# Design review: a minibinder against a DUF4942 domain-containing protein

The starting design was an 86-residue minibinder that set two helices and its C-terminal loop against a mostly helical surface of the target, a DUF4942 domain-containing protein from Gammaproteobacteria. Every structure and every effect on binding described here was computed rather than measured.

Target sequence: MSIENTLIDELNTSENTGDIIPSVPIDLIIAQRTAGIAAFMEGLEKLREAELLFAAAAEKDWFSGLDEIVASGRRCRKENEIEALRRRVARCVDSSIWTRLMTQTGMFTFMSSEQHDKWTDRVYSEECPEVTLDNVISTFQHLHASKNETFVTGIIDVFRKLSRDYKTNNPCRLGKKIILEGVLSINISRNRYASVRTNAQNWINDLARAFCLIDNKNVPDSRIAEGSQYRDFINLNSYTLNGVFTCEWFTIKSFWKGSAHVTFTRPDLVDKINEIVASRYPDALPSRV

Starting design: GFGKMIRFLASIIDSDEADVAASKSLSPGQKREQNAEIARQRADLRRIAAAAAKPGLSPGEKEKIARQLTDLFIRVWSFPPAGVNQ

Here is the predicted structure of the unmutated complex.
């Protein structure tokens, strides 16, 4: 016999006058407390299940980023508030799913660093398209229709850098060697040292990407790609600027005035790049004069 | 259904075939290699479509078809850059 039953029996026996005046009985308080704890633990388990499903959909080991949504959304009561909450949750996971799809299809490998950043900014904004079959199809139809233009624009982005150096580079084609200005940041403190500017690192990555794609090779992740390898090489040689960086597509000799000389080692691929540019875009490059 | 994705992949394969035919940068040997891959993709899509059209598919059969479609989607999209086809 529980304590609850004993208290109820006492209320029902000697003092019952035909009307029971409601009170807050201790057994109801305990039942509400116990049910509330159980509901809370079930809610946490459901959130954990959701995070596991989102991690699976995004191909991640775990998924985070829902804490702020949970904290602010606990007070949503009206249908429009609940729908807005659902959309916020969807955008949180959908940005990761779009990133997975772009990575797995190799679409990022056709993009310059600038194009990649613009895509990323859009999908991590309020403009993120909802992941539905119709939206995946329409998005990839559009990406497919523009795929050649995306690739050529990425190559032209390399040439846009070259056009700022009228004396040493042909803005319409790659030669056997190109000279890049503004590649290194030179610090003149206690000891002179050099570092690779981020724009130059990205530009070298973009150039190497074009070679990879034309040679039917895998494009490495940007963190380990040729521009990032060059940065690491300069970091190891920052006080001397000794040596020549070498990769499959080119070599880079670096100079204290902040310039770099890129010498191509695959003239067959240089010819293919130049043919692509010449076939498409005399008008897309800046005026030489 | 699988119908939307199947029709979508068919349209992309058809578009890729047209791009290979129109390419001025691909050699005749490269065109033959690309067309051979397109034919393999089309054959795989037809096989998946036939399996999807069977009545009474089990959940396990549906899961297998979905995996095959996803793998084919990735393969179709990994087809050489459009710039190479120009």
């Amino acid at each position: 016999m529980s304590i609850e039953n004993t208290l109820i029996d006492e209320l029902n026996t000697s003092e019952n006058t035909g009307d029971i005046i409601p009170s807050v009985p201790i057994d109801l308080i305990i039942a509400q407390r116990t049910a509330g704890i159980a509901a809370f633990m079930e809610g946490l388990e459901k959130l954990r299940e959701a995070e596991l499903l989102f991690a699976a959909a995004a191909e991640k080991d775990w998924f985070s980023g829902l804490d702020e949504i949970v904290a602010s959304g606990r007070r949503c009561r009206k249908e429009n508030e609940i729908e807005a909450l659902r959309r916020r949750v969807a955008r949180c996971v959908d940005s990761s799913i779009w990133t997975r799809l772009m990575t797995q299809t190799g679409m990022f490998t056709f993009m310059s660093s600038e194009q990649h950043d613009k895509w990323t900014d859009r999908v991590y904004s309020e403009e993120c398209p909802e992941v539905t079959l119709d939206n995946v199809i329409s998005t990839f139809q559009h990406l497919h229709a523009s795929k050649n233009e995306t690739f050529v624009t990425g190559i032209i982005d390399v040439f846009r850098k070259l056009s700022r150096d009228y004396k040493t580079n042909n803005p319409c084609r790659l030669g056997k060697k190109i000279i890049l200005e503004g590649v290194l940041s030179i610090n003149i403190s206690r000891n002179r040292y050099a570092s690779v500017r981020t724009n130059a690192q990205n530009w070298i990555n973009d150039l190497a990407r074009a070679f990879c794609l034309i040679d039917n090779k895998n494009v490495p992740d940007s963190r380990i790609a040729e521009g990032s390898q060059y940065r690491d090489f300069i970091n190891l040689n920052s006080y001397t600027l000794n040596g020549v960086f070498t990769c499959e597509w080119f070599t880079i000799k670096s100079f204290w005035k902040g310039s770099a000389h890129v010498t191509f080692t695959r003239p067959d691929l240089v010819d293919k790049i130049n043919e692509i540019v010449a076939s498409r875009y005399p008008d897309a490059l800046p005026s030489r004069v | 259904g699988f119908g939307k994705m199947i029709r979508f992949l068919a349209s992309i394969i058809d578009s890729d075939e047209a791009d290979v035919a129109a390419s001025k940068s691909l050699s005749p040997g490269q065109k033959r290699e690309q067309n051979a891959e397109i034919a393999r993709q089309r054959a795989d899509l037809r096989r998946i479509a036939a399996a999807a059209a069977k009545p009474g598919l089990s959940p396990g059969e549906k899961e297998k078809i979905a995996r095959q479609l996803t793998d084919l989607f990735i393969r179709v999209w990994s087809f050489p850059p459009a710039g190479v086809n120009q």

On the binder's first helix, Lys4 lay against target Leu133 and formed a salt bridge with Asp134, while Phe8 rested on target Ile137, Phe140 and Gln141. Further along, Ile12 touched target His144 and Asp16 hydrogen-bonded to it. From the third helix, Phe73 met target Thr105 and Phe140, and Ile74 met target Gln104.

In the binder's loop, Trp77 covered target Thr105, Met107, Phe140 and His144, and Pro81 sat against target Phe110. Backbone hydrogen bonds tied Trp77 and Phe79 to target Lys147, and Gly83 to target Asn148. Throughout, residues numbered up to 86 are the binder's, and those numbered above 100 are the target's.

## Trial 1: p.Met5His + p.Phe73Val

With p.Met5His + p.Phe73Val, the binder was predicted to bind far more weakly than the starting design, which remained the running best. Met5 had only grazed target Leu133, whereas Phe73 had lain against Thr105 and Phe140. The variant could not be placed reliably on the target. Valine is hydrophobic but much shorter than phenylalanine, so lost packing at position 73 is a plausible cause, although the more polar histidine at position 5 may have contributed.

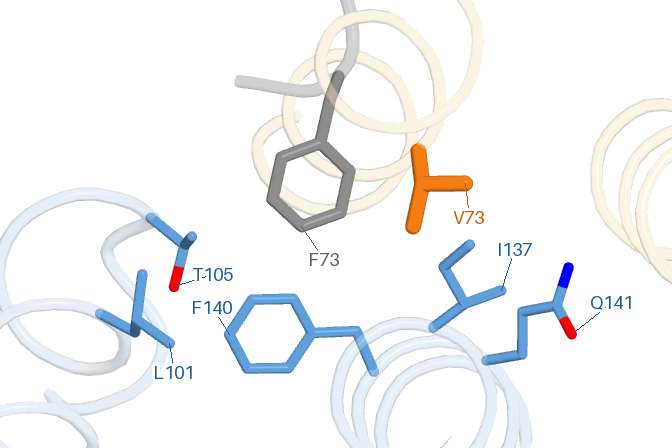
The p.Phe73Val change near target Leu101, Thr105 and Phe140, with the old side chain in gray, the new one in orange and target residues in blue. Throughout, dashed lines are the polar contacts of just the one model drawn; a bond that most other predictions lack is treated as absent in the text.

## Trial 2: p.Asp19Tyr

The p.Asp19Tyr variant was predicted to bind more weakly than the running best and was dropped. Neither aspartate nor tyrosine made a lasting contact with the target from this position in the first helix. The change traded a negative charge for a bulky ring, but the contacts do not explain the loss.

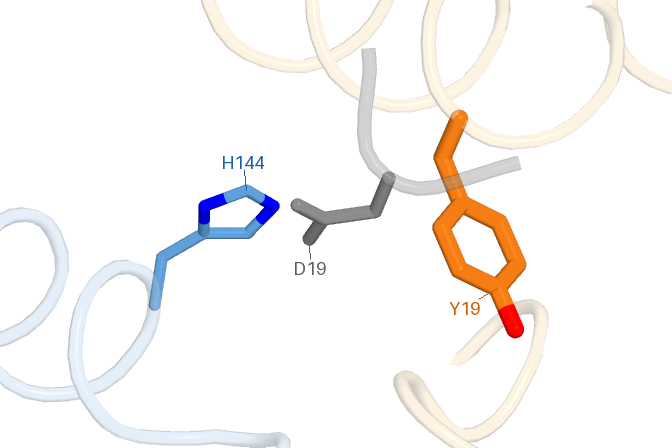
The p.Asp19Tyr change, shown with target His144.

## Trial 3: p.Phe8Trp

The single change p.Phe8Trp gave a design predicted to bind far more weakly, and it was not kept. Phe8 had fitted against target Ile137, Phe140 and Gln141, but with tryptophan no dependable bound arrangement emerged. Since both residues are aromatic, the result suggests that size and shape matter here, and that the larger indole could not settle where the phenyl ring had.

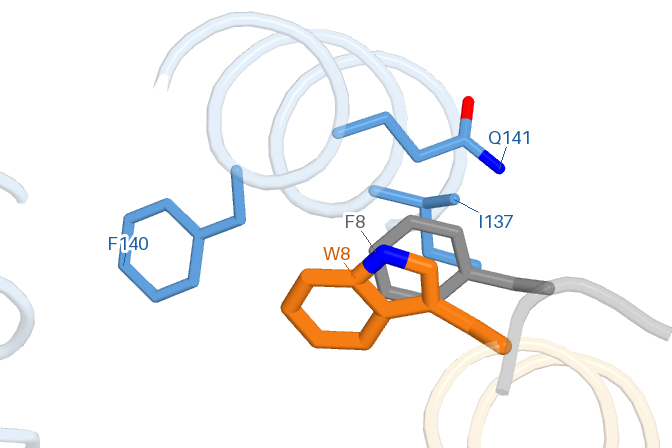
The p.Phe8Trp change beside target Ile137, Phe140 and Gln141.

## Trial 4: p.Phe8Ser + p.Phe73His

Carrying p.Phe8Ser + p.Phe73His, the binder was predicted to bind much more weakly than the running best, so both phenylalanines stayed. Their rings had converged on target Phe140 from the first and third helices, and without them the binder's position was uncertain. Serine removes one ring, and histidine makes the other smaller and more polar. Together they probably broke up a hydrophobic cluster, though their separate effects are unknown.

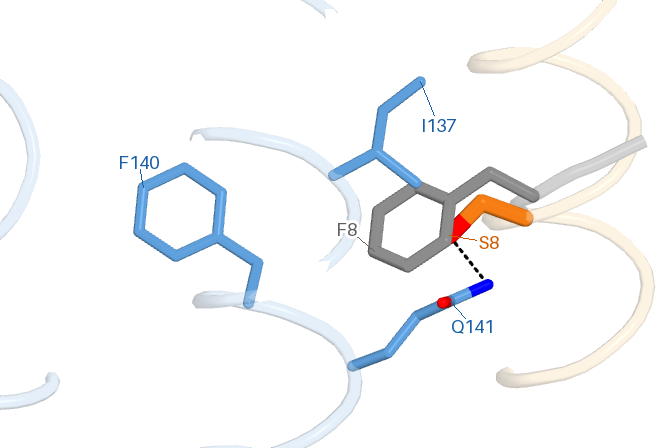
The p.Phe8Ser change with target Ile137, Phe140 and Gln141.

## Trial 5: p.Ala82Pro

After p.Ala82Pro, the design was predicted to bind about as tightly as before, and the running best kept its alanine. Neither residue at this loop position held a steady contact with the target. Proline restricts the backbone and removes an amide hydrogen, which the loop apparently tolerated without benefit.

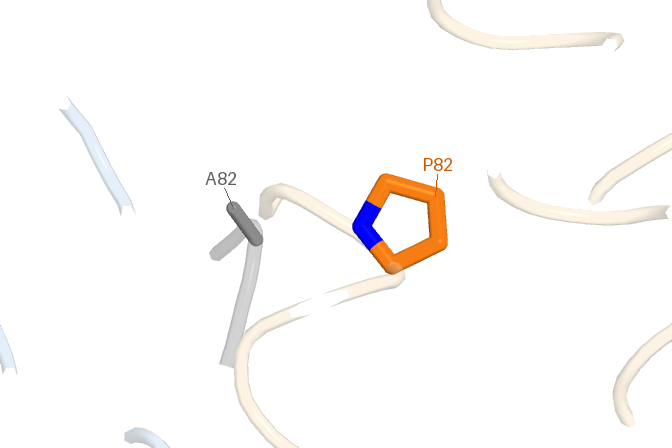
The p.Ala82Pro change, with the old binder laid onto the new pose and no target residue near enough to draw.

## Trial 6: p.Ile12Arg

The p.Ile12Arg change left predicted binding about the same and was not carried forward. Arginine lay against target His144 as isoleucine had, and added a hydrogen bond to it. Elsewhere, Lys4 reached target Ile137 and Phe73 reached Val136. However, Asp16 lost its hydrogen bond to His144, Phe8 lost contact with Phe140, and Phe73 left Thr105. The gains and losses may have cancelled, which shows why a new hydrogen bond has to be judged along with the rest of the interface.

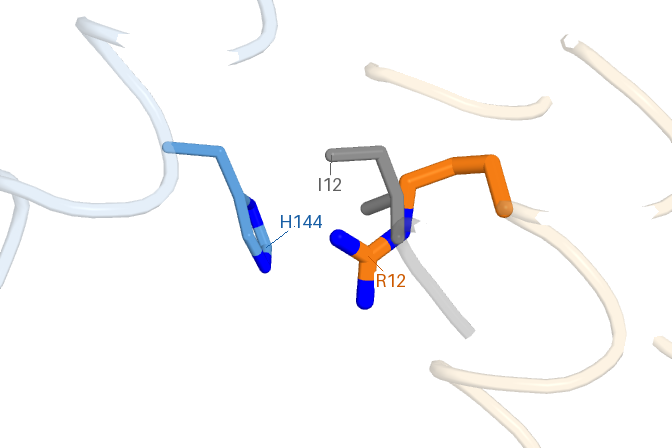
The p.Ile12Arg change next to target His144.

## Trial 7: p.Phe8Tyr + p.Ala82Asn

The pair p.Phe8Tyr + p.Ala82Asn produced a binder predicted to bind more weakly, leaving the running best as it was. Tyr8 retained the contacts with target Ile137, Phe140 and Gln141, while Asn82 newly touched Leu213 and Val84 touched Asn148. Against that, the hydrogen bond from Asp16 to target His144 disappeared, as did the contact of Pro81 with Phe110. Those losses may have outweighed the gains, or the tyrosine hydroxyl may have suited a largely nonpolar patch poorly. Neither change was tested alone.

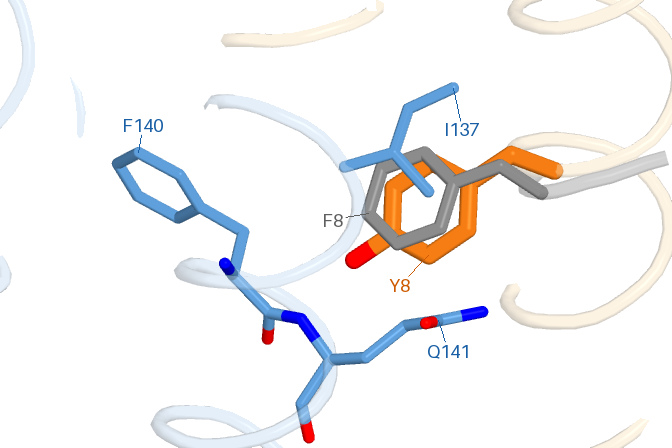
The p.Phe8Tyr change against target Ile137, Phe140 and Gln141.

## Trial 8: p.Met5His + p.Val84Ile

A design with p.Met5His + p.Val84Ile was predicted to bind far more weakly and was set aside. Both original residues had made only glancing contacts, Met5 with target Leu133 and Val84 with target Phe151, Leu213 and Ile214, yet the variant had no trustworthy pose. Such light contacts do not account for so large a loss. Histidine at position 5 also appeared in trial 1, which makes it a suspect, but each time it came with another change.

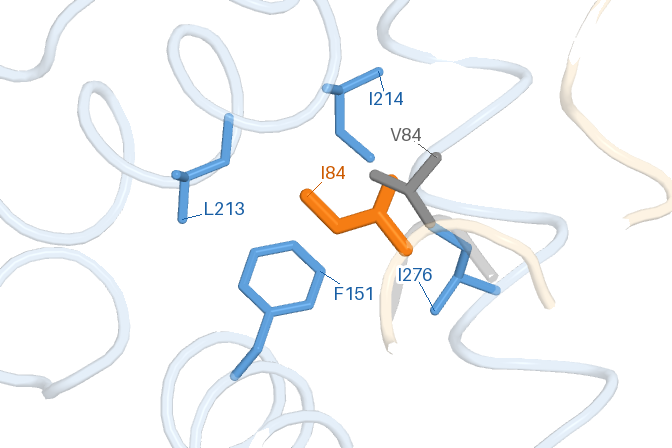
The p.Val84Ile change among target Phe151, Leu213, Ile214 and Ile276.

## Trial 9: p.Phe73Asn + p.Trp77Glu

When p.Phe73Asn + p.Trp77Glu were introduced, the binder was predicted to bind much more weakly, and neither was retained. The two aromatic residues had shared target Thr105 and Phe140, with Trp77 also covering Met107 and His144. No reliable complex was obtained with their replacements. A small amide and a carboxylate would cover this surface poorly and are costly to remove from water, which probably explains the combined result.

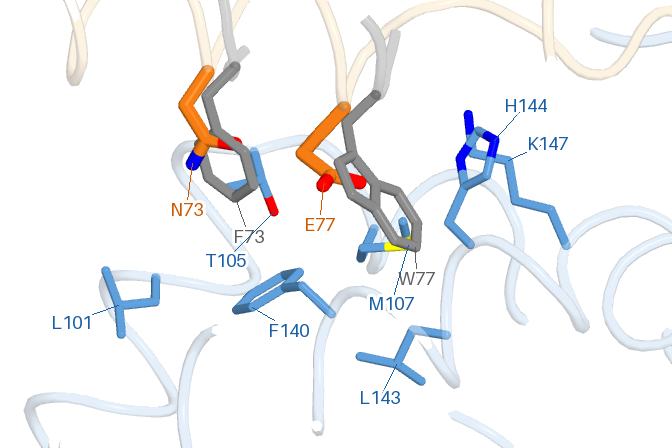
The p.Phe73Asn + p.Trp77Glu changes near target Thr105, Met107, Phe140, His144 and Lys147.

## Trial 10: p.Lys4Ile

On its own, p.Lys4Ile yielded a design predicted to bind far more weakly than the running best, so lysine stayed. Lys4 had both lain against target Leu133 and paired its charge with Asp134. Isoleucine did neither and merely brushed Ile137. This end of the first helix seems to need lysine's combination of reach and positive charge, which a short, branched hydrocarbon cannot supply.

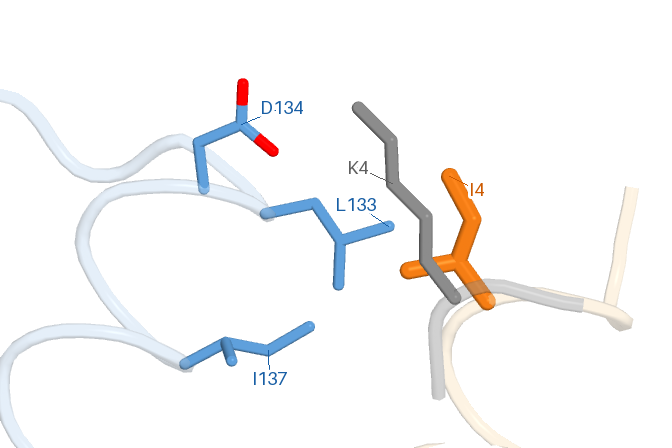
The p.Lys4Ile change with target Leu133, Asp134 and Ile137.

## Trial 11: p.Asp16Tyr + p.Phe73Ala

The p.Asp16Tyr + p.Phe73Ala variant was predicted to bind far more weakly and was discarded. Asp16 had hydrogen-bonded to target His144, and Phe73 had covered Thr105 and Phe140. The new pose was too uncertain for its contacts to be read. Removing the ring at position 73 fits the pattern of trials 1, 4 and 9, although replacing the aspartate could also have been costly.

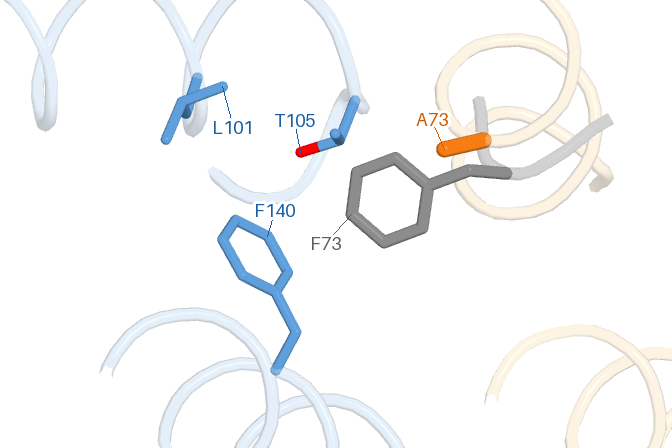
The p.Phe73Ala change beside target Leu101, Thr105 and Phe140.

## Trial 12: p.Ile12Leu

With p.Ile12Leu, the design was predicted to bind more weakly, and isoleucine was kept. Both isomers rested on target His144, so the contacts offer no explanation. Arginine had been tolerated at the same position, making chemical similarity a poor guide here.

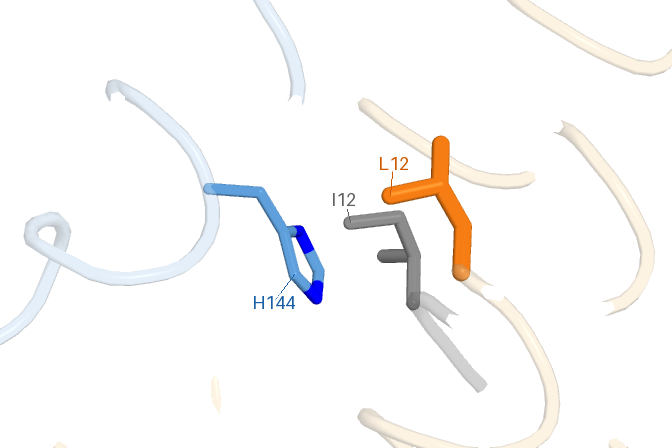
The p.Ile12Leu change alongside target His144.

## Trial 13: p.Asn85Glu

The p.Asn85Glu variant was predicted to bind more tightly and became the running best. Position 85, near the end of the binder's loop, had no persistent target contact before or after. The gains appeared elsewhere, as Phe73 added a contact with target Val136 and Ala82 formed a backbone hydrogen bond to target Asn148. The added negative charge may have favored a slightly different seating of the loop, but any such effect was indirect.

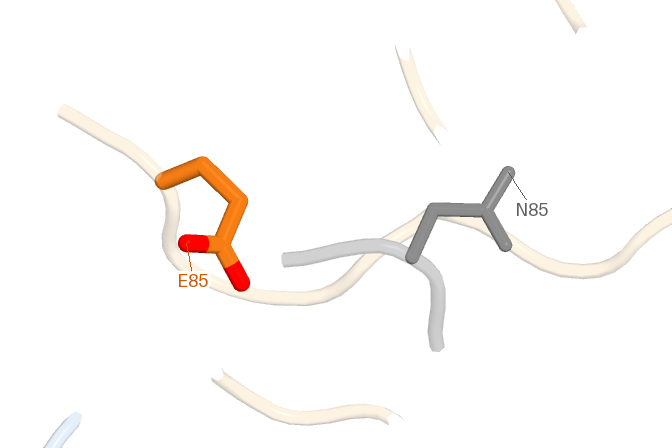
The p.Asn85Glu change, with the old binder overlaid on the new pose and no target residue close enough to show.

## Trial 14: p.Ile74Phe + p.Pro81Phe

Added to the Glu85 design, p.Ile74Phe + p.Pro81Phe gave a binder predicted to bind more tightly, and both changes joined the running best. On the third helix, Ile74 had touched only target Gln104, whereas Phe74 spanned Leu101, Gln104 and Thr105. In the loop, Pro81 had by then lain against target Phe110, Asn148 and Phe151, and Phe81 kept these partners while extending to Leu213. Each ring reached an additional leucine, so broader hydrophobic packing is a likely reason, though the credit cannot be divided between them.

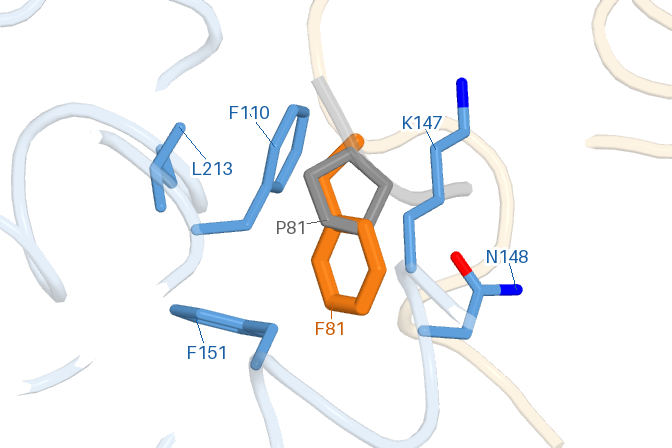
The p.Pro81Phe change among target Phe110, Asn148, Phe151 and Leu213.

## Trial 15: p.Gln30Phe + p.Phe81Trp

Following p.Gln30Phe + p.Phe81Trp, the binder was predicted to bind more weakly than the running best, and neither change was adopted. On the second helix, Gln30 had skimmed target Asp215 and Asn216, and Phe30 settled against Asn216. Trp81 kept target Phe110 and Leu213 and added Lys147, but gave up Asn148 and Phe151. Val84 also lost contact with target Ile276. The larger indole may have displaced the loop, though a phenyl ring beside polar target residues at position 30 could share the blame.

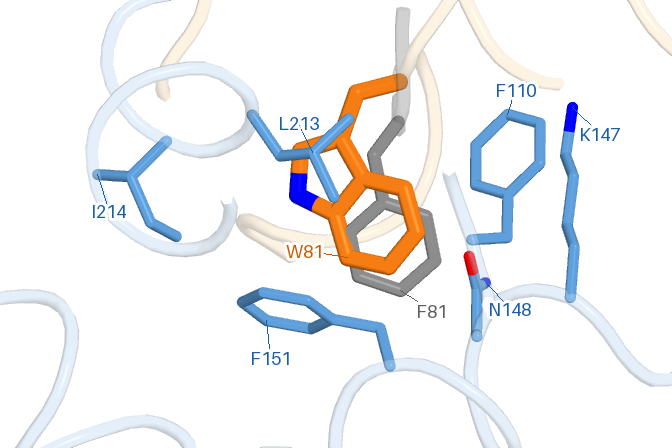
The p.Phe81Trp change with target Phe110, Lys147, Asn148, Phe151 and Leu213.

## Trial 16: p.Lys4Trp + p.Ile12Thr

The design bearing p.Lys4Trp + p.Ile12Thr was predicted to bind far more weakly, and the running best stood. Lys4 had engaged target Leu133 and Asp134, and Ile12 had touched His144, but the variant found no convincing position on the target. Tryptophan cannot form the salt bridge, in keeping with trial 10, and the smaller, polar threonine may have added to the loss.

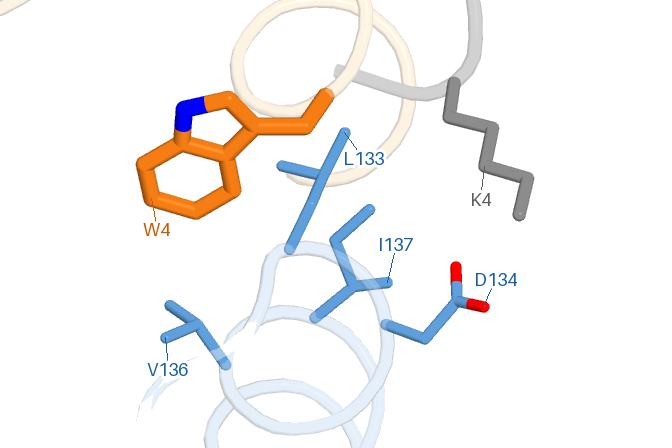
The p.Lys4Trp change near target Leu133, Asp134, Val136 and Ile137.

## The final design and what the target favors

The best design overall came from trial 14 and carried p.Ile74Phe + p.Pro81Phe + p.Asn85Glu. It was predicted to bind far more tightly than the starting design, and its interface was modelled with confidence.

Final design: GFGKMIRFLASIIDSDEADVAASKSLSPGQKREQNAEIARQRADLRRIAAAAAKPGLSPGEKEKIARQLTDLFFRVWSFPFAGVEQ

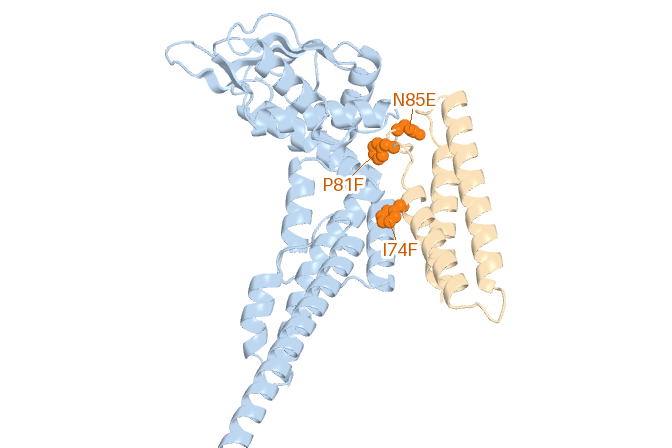
The whole final complex, with the target in pale blue, the binder in pale orange and the side chains of p.Ile74Phe + p.Pro81Phe + p.Asn85Glu as orange spheres.

On the binder's first helix, the predictions favored a long, positive side chain at position 4 for target Leu133 and Asp134, and phenylalanine at position 8 for Ile137, Phe140 and Gln141. Single changes supported both preferences. In the final design, target His144 was met by Ile12 and by hydrogen bonds from Ser15 and Asp16.

On the third helix and loop, the predictions favored aromatic coverage, with Phe73 and Trp77 around target Thr105 and Phe140, Phe74 reaching Leu101, and Phe81 against Phe110, Phe151 and Leu213. The evidence for these positions came entirely from paired changes. The loop was further held by Gly83's backbone hydrogen bond to target Asn148 and by Val84 against Phe151 and Ile276, and glutamate was preferred to asparagine at position 85 despite making no steady contact.

The predictions argued against giving up the charge at position 4, putting small or polar residues at positions 8, 73 and 77, or enlarging Phe8, and possibly Phe81, to tryptophan. Leucine at position 12 and tyrosine at position 19 were also disfavored, and histidine at position 5 remained suspect. Overall, they favored keeping the salt bridge and covering the target's hydrophobic patches with rings sized to fit them.